# Substitutions in a nanobody against a Cardiobacterium DUF2167 protein

The target was a DUF2167 domain-containing protein from Cardiobacterium, possibly a single domain of it.

Target sequence: MTDIATLTPPKGWKILNRTEQQTFIREHLGDTSDIIAIALPNGGDGSVFAQLSYSPVGYVDDNIPIDPTRVRQGISEDLDILNQESGLSGKDAVRWKTFAPAPKYDQASRCVEYGVELSVSGDPALNLYKMCLVRNGALILTLVGTPEDGLELSHWVITPQNDLRYERFDPKSDRRAEGNLINLLLMNRFI

Starting nanobody, numbered sequentially along the chain: QVQLVETGGGLVQAGGSLRLSCAASGSTSSIWLNGWFRQAPGKEREFVATIIVSSGSTYYADSVKGRFTISRDNGKNMVYLQMHSLKPEDTAIYYCAAIRLRFSLFSDSYWYWGQGTQVTVSS

All structures here, and all gains, losses and ties in binding, were computed rather than measured.

## Round 1: phenylalanine 106 to tyrosine

The variant with phenylalanine 106 to tyrosine, in CDR3, was predicted to bind about as strongly as the starting design, which remained the template (the best design so far). Phe106 had rested against target Tyr129, Ile140 and Asn188, whereas tyrosine only grazed target Asn188 and Arg189. The thinner contacts did not explain the tie.

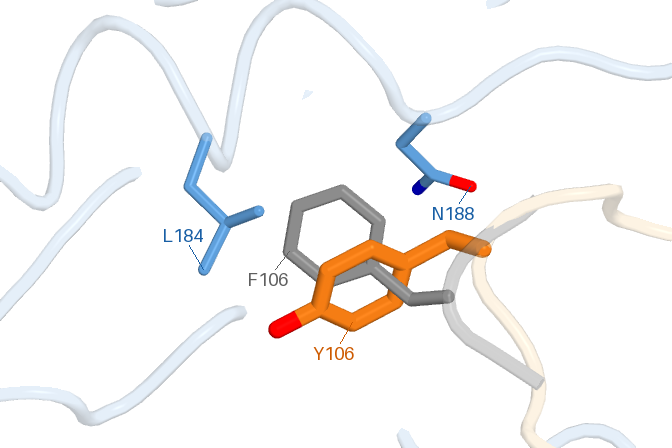
Binder phenylalanine 106 (gray, old binder laid onto the new pose) to tyrosine (orange), with target Leu184 and Asn188 in blue. Only one of the repeated predictions is pictured each time, with dashes for its possible hydrogen bonds; the description keeps to bonds found in a majority of the models.

## Round 2: leucine 33 to tryptophan

With leucine 33 to tryptophan, in CDR1, predicted binding came out weaker than for the template, which was kept. Leu33 had touched target Leu88. The variant could not be placed reliably, so crowding by the larger ring was only a possible explanation.

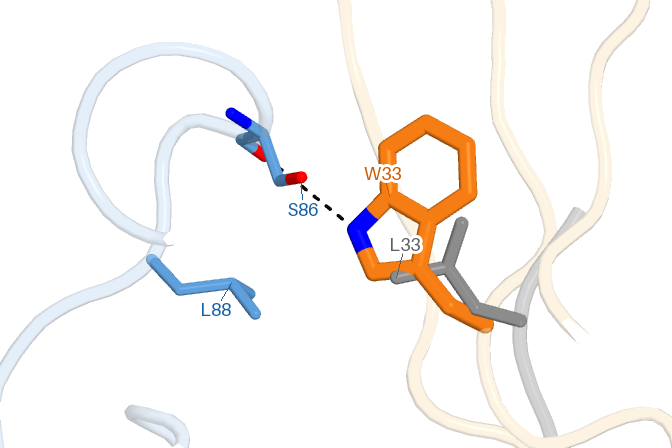
Binder leucine 33 to tryptophan, with target Ser86 and Leu88.

## Round 3: serine 104 to asparagine

In silico, affinity improved with serine 104 to asparagine, and this CDR3 variant became the template. Serine had hardly reached the target's strands. Asparagine hydrogen-bonded to target Gln51 and Tyr129 and lay against Thr142 and Val144. Its longer amide, which can both donate and accept hydrogen bonds, apparently suited this partly polar surface. Binder Leu105 also exchanged its contact with target Tyr129 for one with Leu79, and binder Phe106 reached target Ile75.

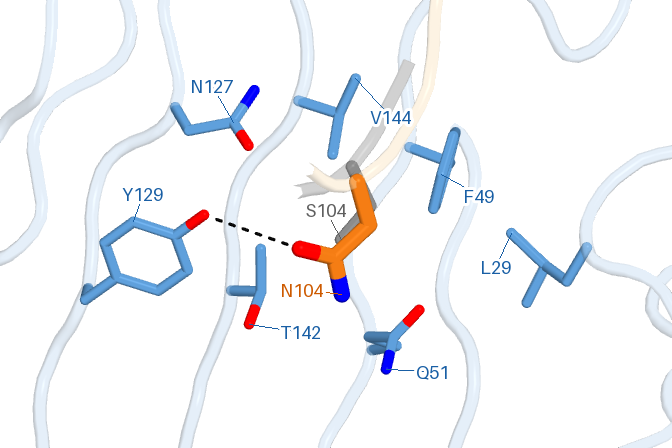
Binder serine 104 to asparagine, with target Gln51, Tyr129, Thr142 and Val144.

## Round 4: serine 27 to arginine and leucine 105 to arginine

The variant combining serine 27 to arginine with leucine 105 to arginine was predicted to bind far less strongly than the template and was dropped. Ser27, in CDR1, had made no consistent contact, while Leu105, in CDR3, had nestled against target Ile75 and Leu79. A charge would plausibly be costly among those hydrophobic residues, but the variant's placement was uncertain and neither substitution was tested alone.

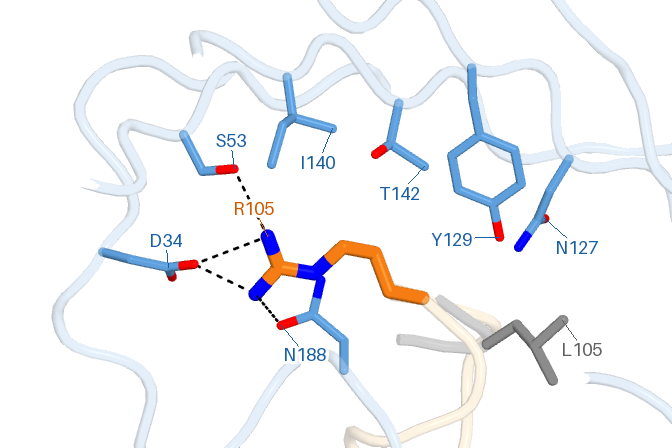
Binder leucine 105 to arginine, with target Asp34, Asn127, Tyr129 and Ile140.

## Round 5: phenylalanine 103 to leucine and asparagine 104 to serine

With phenylalanine 103 to leucine and asparagine 104 to serine, computed binding came out far weaker, and the template stood. In CDR3, Phe103 had leaned on target Leu82 and formed a backbone hydrogen bond to target Asn127. The pair removed that aromatic ring and undid the gain of round 3. No dependable model emerged to show how the loss was shared.

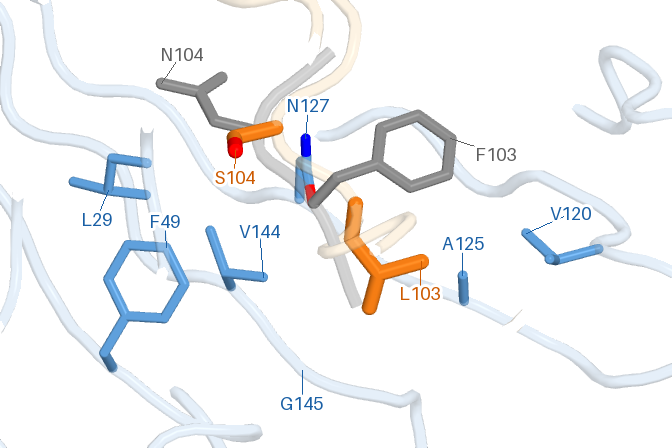
Binder phenylalanine 103 to leucine and asparagine 104 to serine, with target Phe49, Val120, Asn127 and Val144.

## Round 6: serine 55 to methionine and leucine 105 to methionine

Modelled affinity declined steeply with serine 55 to methionine and leucine 105 to methionine, so neither was kept. Position 55, in CDR2, only skirted the target near Asp92 with either side chain. Met105 touched target Ile75, Val116, Leu118 and Tyr129, but lacked leucine's contact with Leu79 and its backbone bond to Asn127. Binder Tyr59 also lost a hydrogen bond to the target Ser89 backbone. Flexible methionine may have seated the loop less well, though the two substitutions could not be separated.

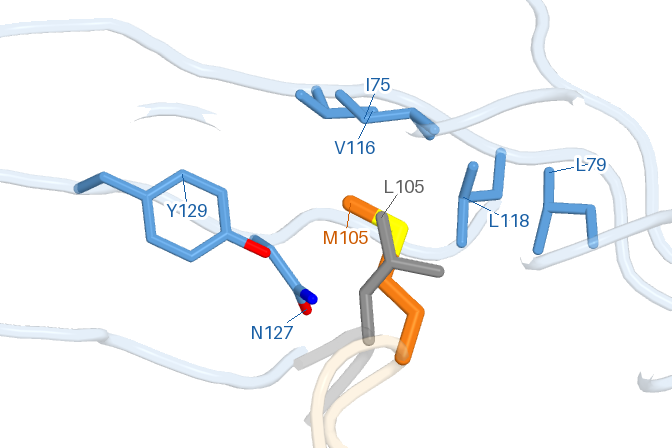
Binder leucine 105 to methionine, with target Ile75, Leu79, Val116, Leu118 and Tyr129.

## Round 7: serine 54 to lysine

The serine 54 to lysine variant was expected to bind about as strongly as the template, which stayed in place. This CDR2 position went from having no regular partner to forming a salt bridge with target Asp123. Meanwhile, binder Leu33 and Ile52 lost contact with target Leu88, and binder Thr50 lost its packing against target Ser86. Those losses may have cancelled the benefit of the ion pair.

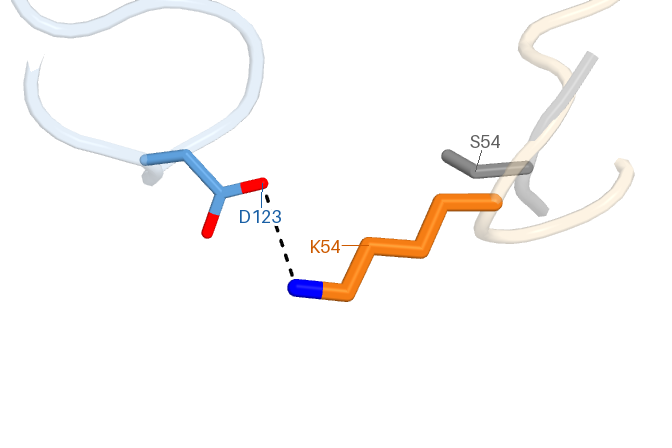
Binder serine 54 to lysine, with target Asp123.

## Round 8: phenylalanine 106 to proline

With phenylalanine 106 to proline, predicted binding came out far weaker than for the template, and the substitution was discarded. Phe106 had contacted target Ile75, Tyr129, Met187 and Asn188, with a backbone hydrogen bond to the last. Proline has no aromatic ring, lacks a backbone NH and restricts loop shape. Any of these could have mattered, but the model was too uncertain to tell.

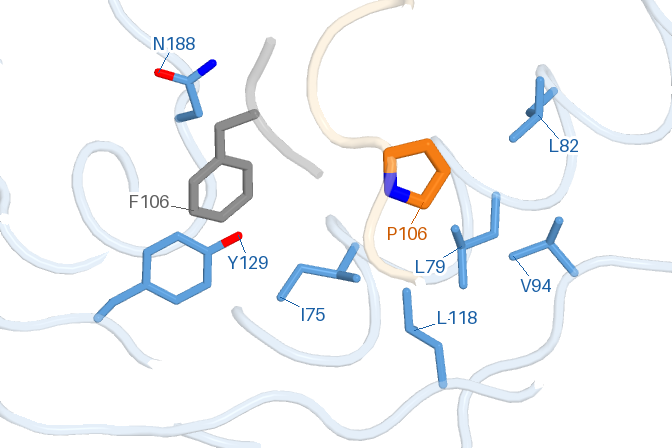
Binder phenylalanine 106 to proline, the variant laid onto the earlier design's pose, with target Ile75, Tyr129 and Asn188.

## Round 9: phenylalanine 106 to isoleucine and serine 109 to glycine

In silico, affinity declined with phenylalanine 106 to isoleucine and serine 109 to glycine, leaving the template unchanged. Isoleucine kept the contacts with target Tyr129 and Asn188, including the backbone bond, but no longer reached Ile75 or Met187. Position 109, also in CDR3, merely brushed target Leu29 before and after. The smaller side chain at 106 or a loop loosened by glycine could have been responsible.

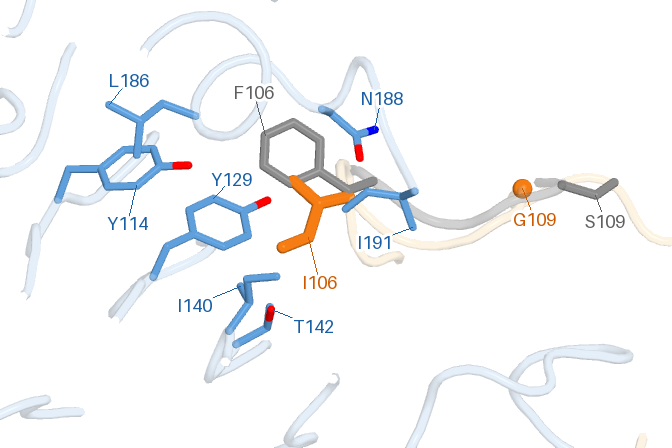
Binder phenylalanine 106 to isoleucine and serine 109 to glycine, with target Tyr114, Tyr129, Ile140 and Asn188.

## Round 10: serine 57 to lysine and phenylalanine 103 to tyrosine

The variant with serine 57 to lysine and phenylalanine 103 to tyrosine was predicted to bind far less strongly than the template and was set aside. Ser57, in CDR2, had lain at the edge of target Lys91 and Asp92. Lysine could have been repelled by the former, or a hydroxyl at 103 could have fitted poorly beside target Leu82. Without a trustworthy bound structure, both ideas remained conjecture.

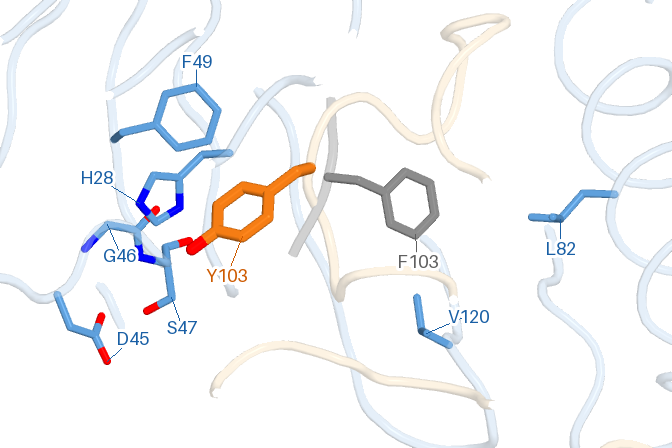
Binder phenylalanine 103 to tyrosine, with target His28, Phe49, Leu82 and Val120.

## Round 11: leucine 33 to threonine and serine 57 to phenylalanine

With leucine 33 to threonine and serine 57 to phenylalanine, computed binding came out far weaker, and the template was retained. The pair put a short polar side chain where leucine had met target Leu88, and a bulky ring near the charged target Lys91 and Asp92. Either could have been a mismatch, but the calculation gave no clear binding arrangement.

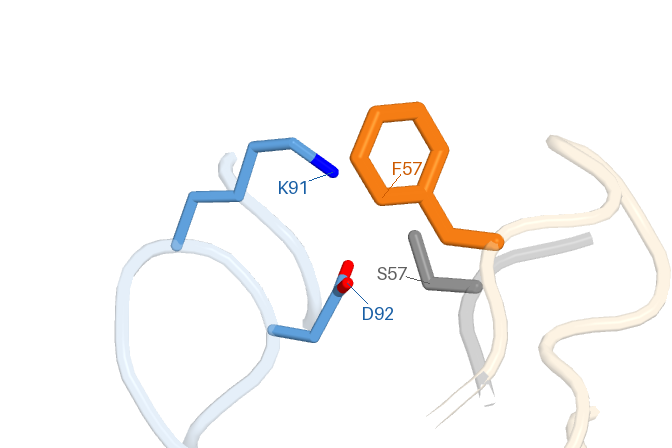
Binder serine 57 to phenylalanine, with target Lys91 and Asp92.

## Round 12: serine 27 to aspartate and phenylalanine 103 to leucine

Modelled affinity fell below the template's with serine 27 to aspartate and phenylalanine 103 to leucine, so neither was carried forward. Asp27 came marginally into contact with the like-charged target Asp45. Leu103 kept the backbone bond to target Asn127 but touched Val94 instead of Leu82. Binder Leu105 and Phe106 lost target Leu79 and Ile75, respectively, while gaining strand contacts. This suggested that CDR3 had eased away from the target helix, although the aspartate may also have contributed.

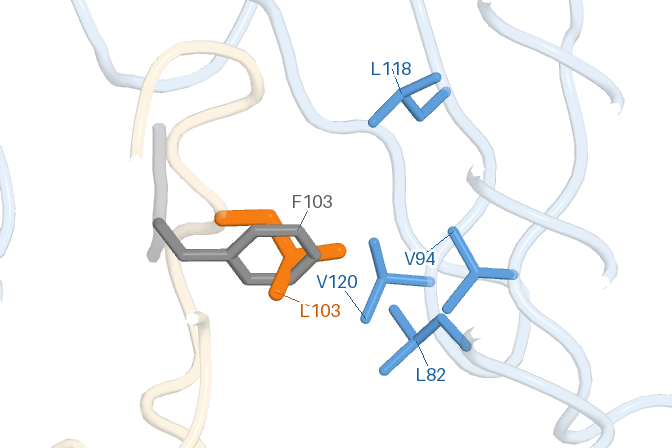
Binder phenylalanine 103 to leucine, with target Leu82, Val94, Leu118 and Val120.

## Round 13: glycine 26 to valine and phenylalanine 106 to tyrosine

The variant with glycine 26 to valine and phenylalanine 106 to tyrosine was predicted to bind more strongly than the template and replaced it. Position 26, in CDR1, had no lasting target contact in either form. Tyr106 gave up phenylalanine's contacts with target Ile75, Met187 and Asn188, but hydrogen-bonded to Tyr114 and sat among the rings of Tyr114, Tyr129 and Phe190.

The same tyrosine had been neutral in round 1, before Asn104 and Val26 were present. Its value may therefore have depended on how the loop was seated, or valine may have helped indirectly.

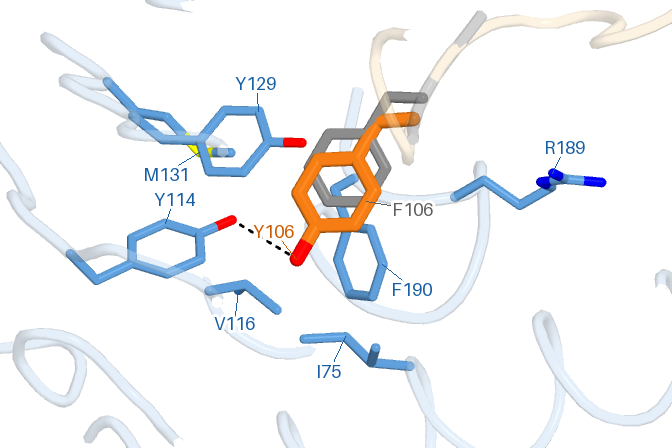
Binder phenylalanine 106 to tyrosine, with target Tyr114, Tyr129 and Phe190.

## Round 14: phenylalanine 103 to threonine

With phenylalanine 103 to threonine alone, predicted binding came out far weaker than for the template, which was kept. The nanobody shifted on the target. Thr103 lost the contacts with target Leu82 and Asn127 and instead met Ile191, through packing and a bond between backbones. The phenyl ring thus seemed to anchor CDR3, consistent with the predicted losses in the earlier variants that replaced it.

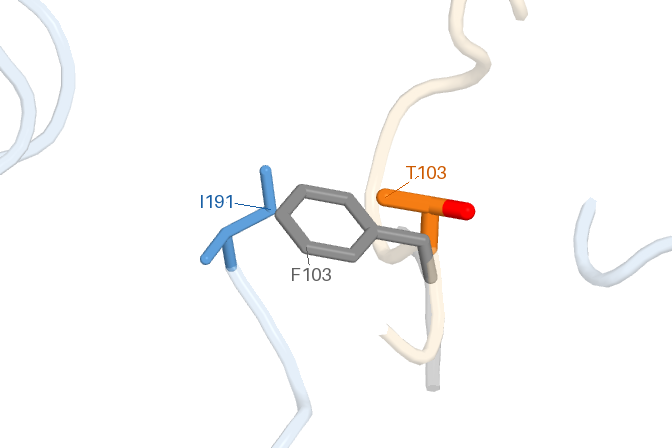
Binder phenylalanine 103 to threonine, the old binder laid onto the new pose, with target Ile191.

## Round 15: leucine 105 to phenylalanine

In silico, affinity declined with leucine 105 to phenylalanine, and the template stood. Leucine had here contacted target Val116 and Leu118. The ring added Ile75 and Leu79, but the backbone bond to target Asn127 disappeared, as it had with methionine. Binder Tyr106 also lost its hydrogen bond to target Tyr114. Despite a new salt bridge from binder Arg102 to target Asp149, the extra bulk seemed to cost more in loop positioning than it returned in packing.

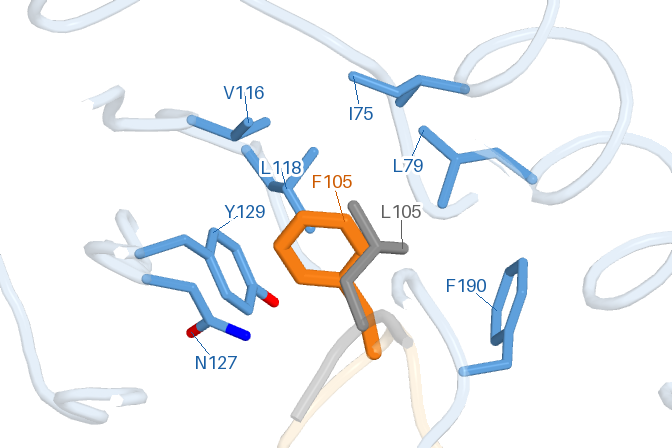
Binder leucine 105 to phenylalanine, with target Ile75, Leu79, Val116, Leu118 and Asn127.

## Round 16: tyrosine 110 to arginine and tyrosine 112 to arginine

The variant with tyrosine 110 to arginine and tyrosine 112 to arginine, both in CDR3, was predicted to bind more strongly and became the template. Position 110 traded packing against target Leu82 for a salt bridge with Asp78. Tyr112 had hydrogen-bonded to the backbone of target His28 and Leu29, whereas Arg112 bonded to that of Arg26 and Glu27 and touched Gly30. Positive charge plausibly suited both the carboxylate and the backbone carbonyls at this helix end, but neither arginine could be credited alone.

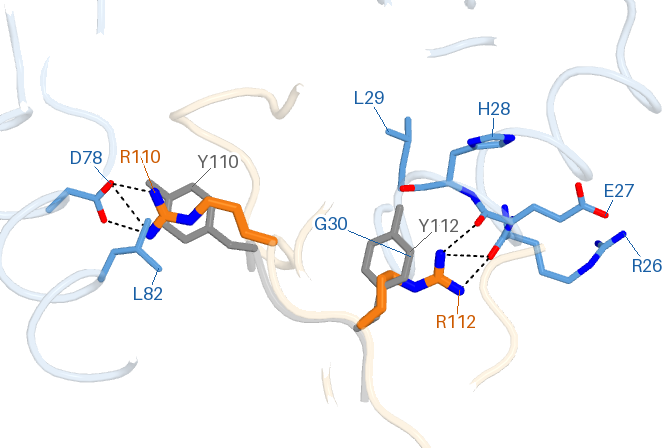
Binder tyrosines 110 and 112 to arginine, with target Arg26, Glu27, Gly30, Asp78 and Leu82.

## Round 17: asparagine 104 to histidine

With asparagine 104 to histidine, computed binding came out weaker than for the template, so asparagine stayed. Histidine kept the contact with target Thr142, added Val144 and hydrogen-bonded to Gln51, but lost the bond to Tyr129. Binder Arg102 and Tyr106 also lost hydrogen bonds to the backbone of target Pro124 and Leu185, respectively. The ring may have been too large for a site that serine had underfilled.

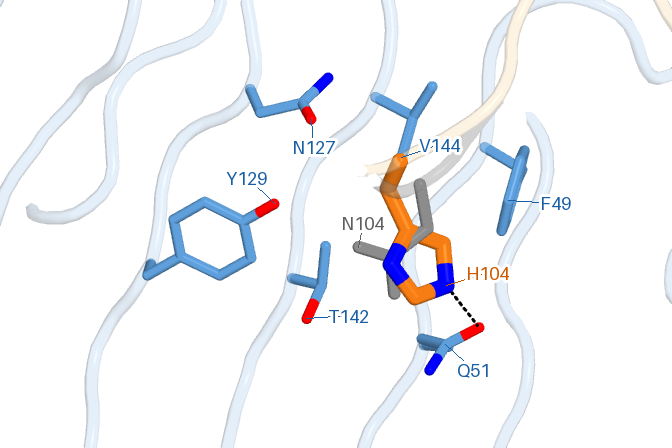
Binder asparagine 104 to histidine, with target Gln51, Tyr129, Thr142 and Val144.

## The final design

The best design was the template from round 16, carrying Val26, Asn104, Tyr106, Arg110 and Arg112. Its interface was modelled with confidence, and it was predicted to bind far more strongly than the starting nanobody.

Final sequence: QVQLVETGGGLVQAGGSLRLSCAASVSTSSIWLNGWFRQAPGKEREFVATIIVSSGSTYYADSVKGRFTISRDNGKNMVYLQMHSLKPEDTAIYYCAAIRLRFNLYSDSRWRWGQGTQVTVSS

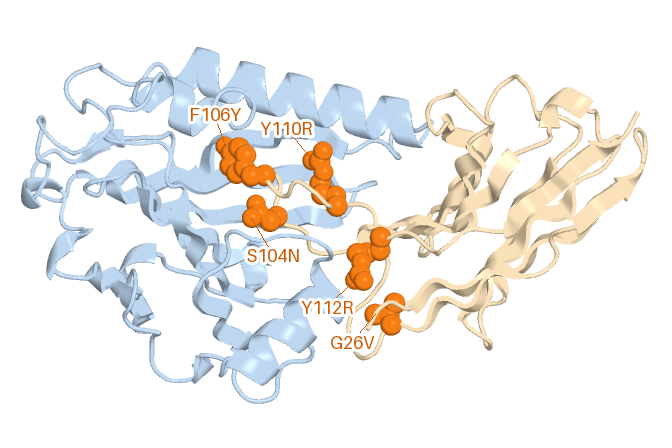
The whole final complex, with the target pale blue, the binder pale orange and side chains that differ from the start as orange spheres.

## What the predictions favored

CDR3 carried the core of the interface. The predictions favored phenylalanine at binder position 103, against target Leu82 and Val120, and leucine at 105, against target Ile75 and Leu79, both with backbone bonds to target Asn127. Between them, position 104 did best with a compact amide that reached target Tyr129. Position 106 suited an aromatic ring, with tyrosine bonding to target Tyr114 in the later designs. Arginines at 110 and 112 were favored as a pair, facing target Asp78 and the Arg26–Glu27 backbone.

Binder Trp32, Leu33, Phe47, Thr50, Ile52 and Tyr59 formed a second patch around target Ser86, Leu88 and Asp92. Of these, only Leu33 was varied, and the predictions favored keeping it.

The calculations argued against threonine at 103, histidine at 104, phenylalanine at 105, proline at 106 and tryptophan at 33. Paired substitutions also cast doubt on leucine or tyrosine at 103, arginine or methionine at 105, and isoleucine at 106. Added contacts, even a salt bridge, tended to bring no predicted gain when they came at the expense of the hydrogen bonds and packing that appeared to hold the loops in place.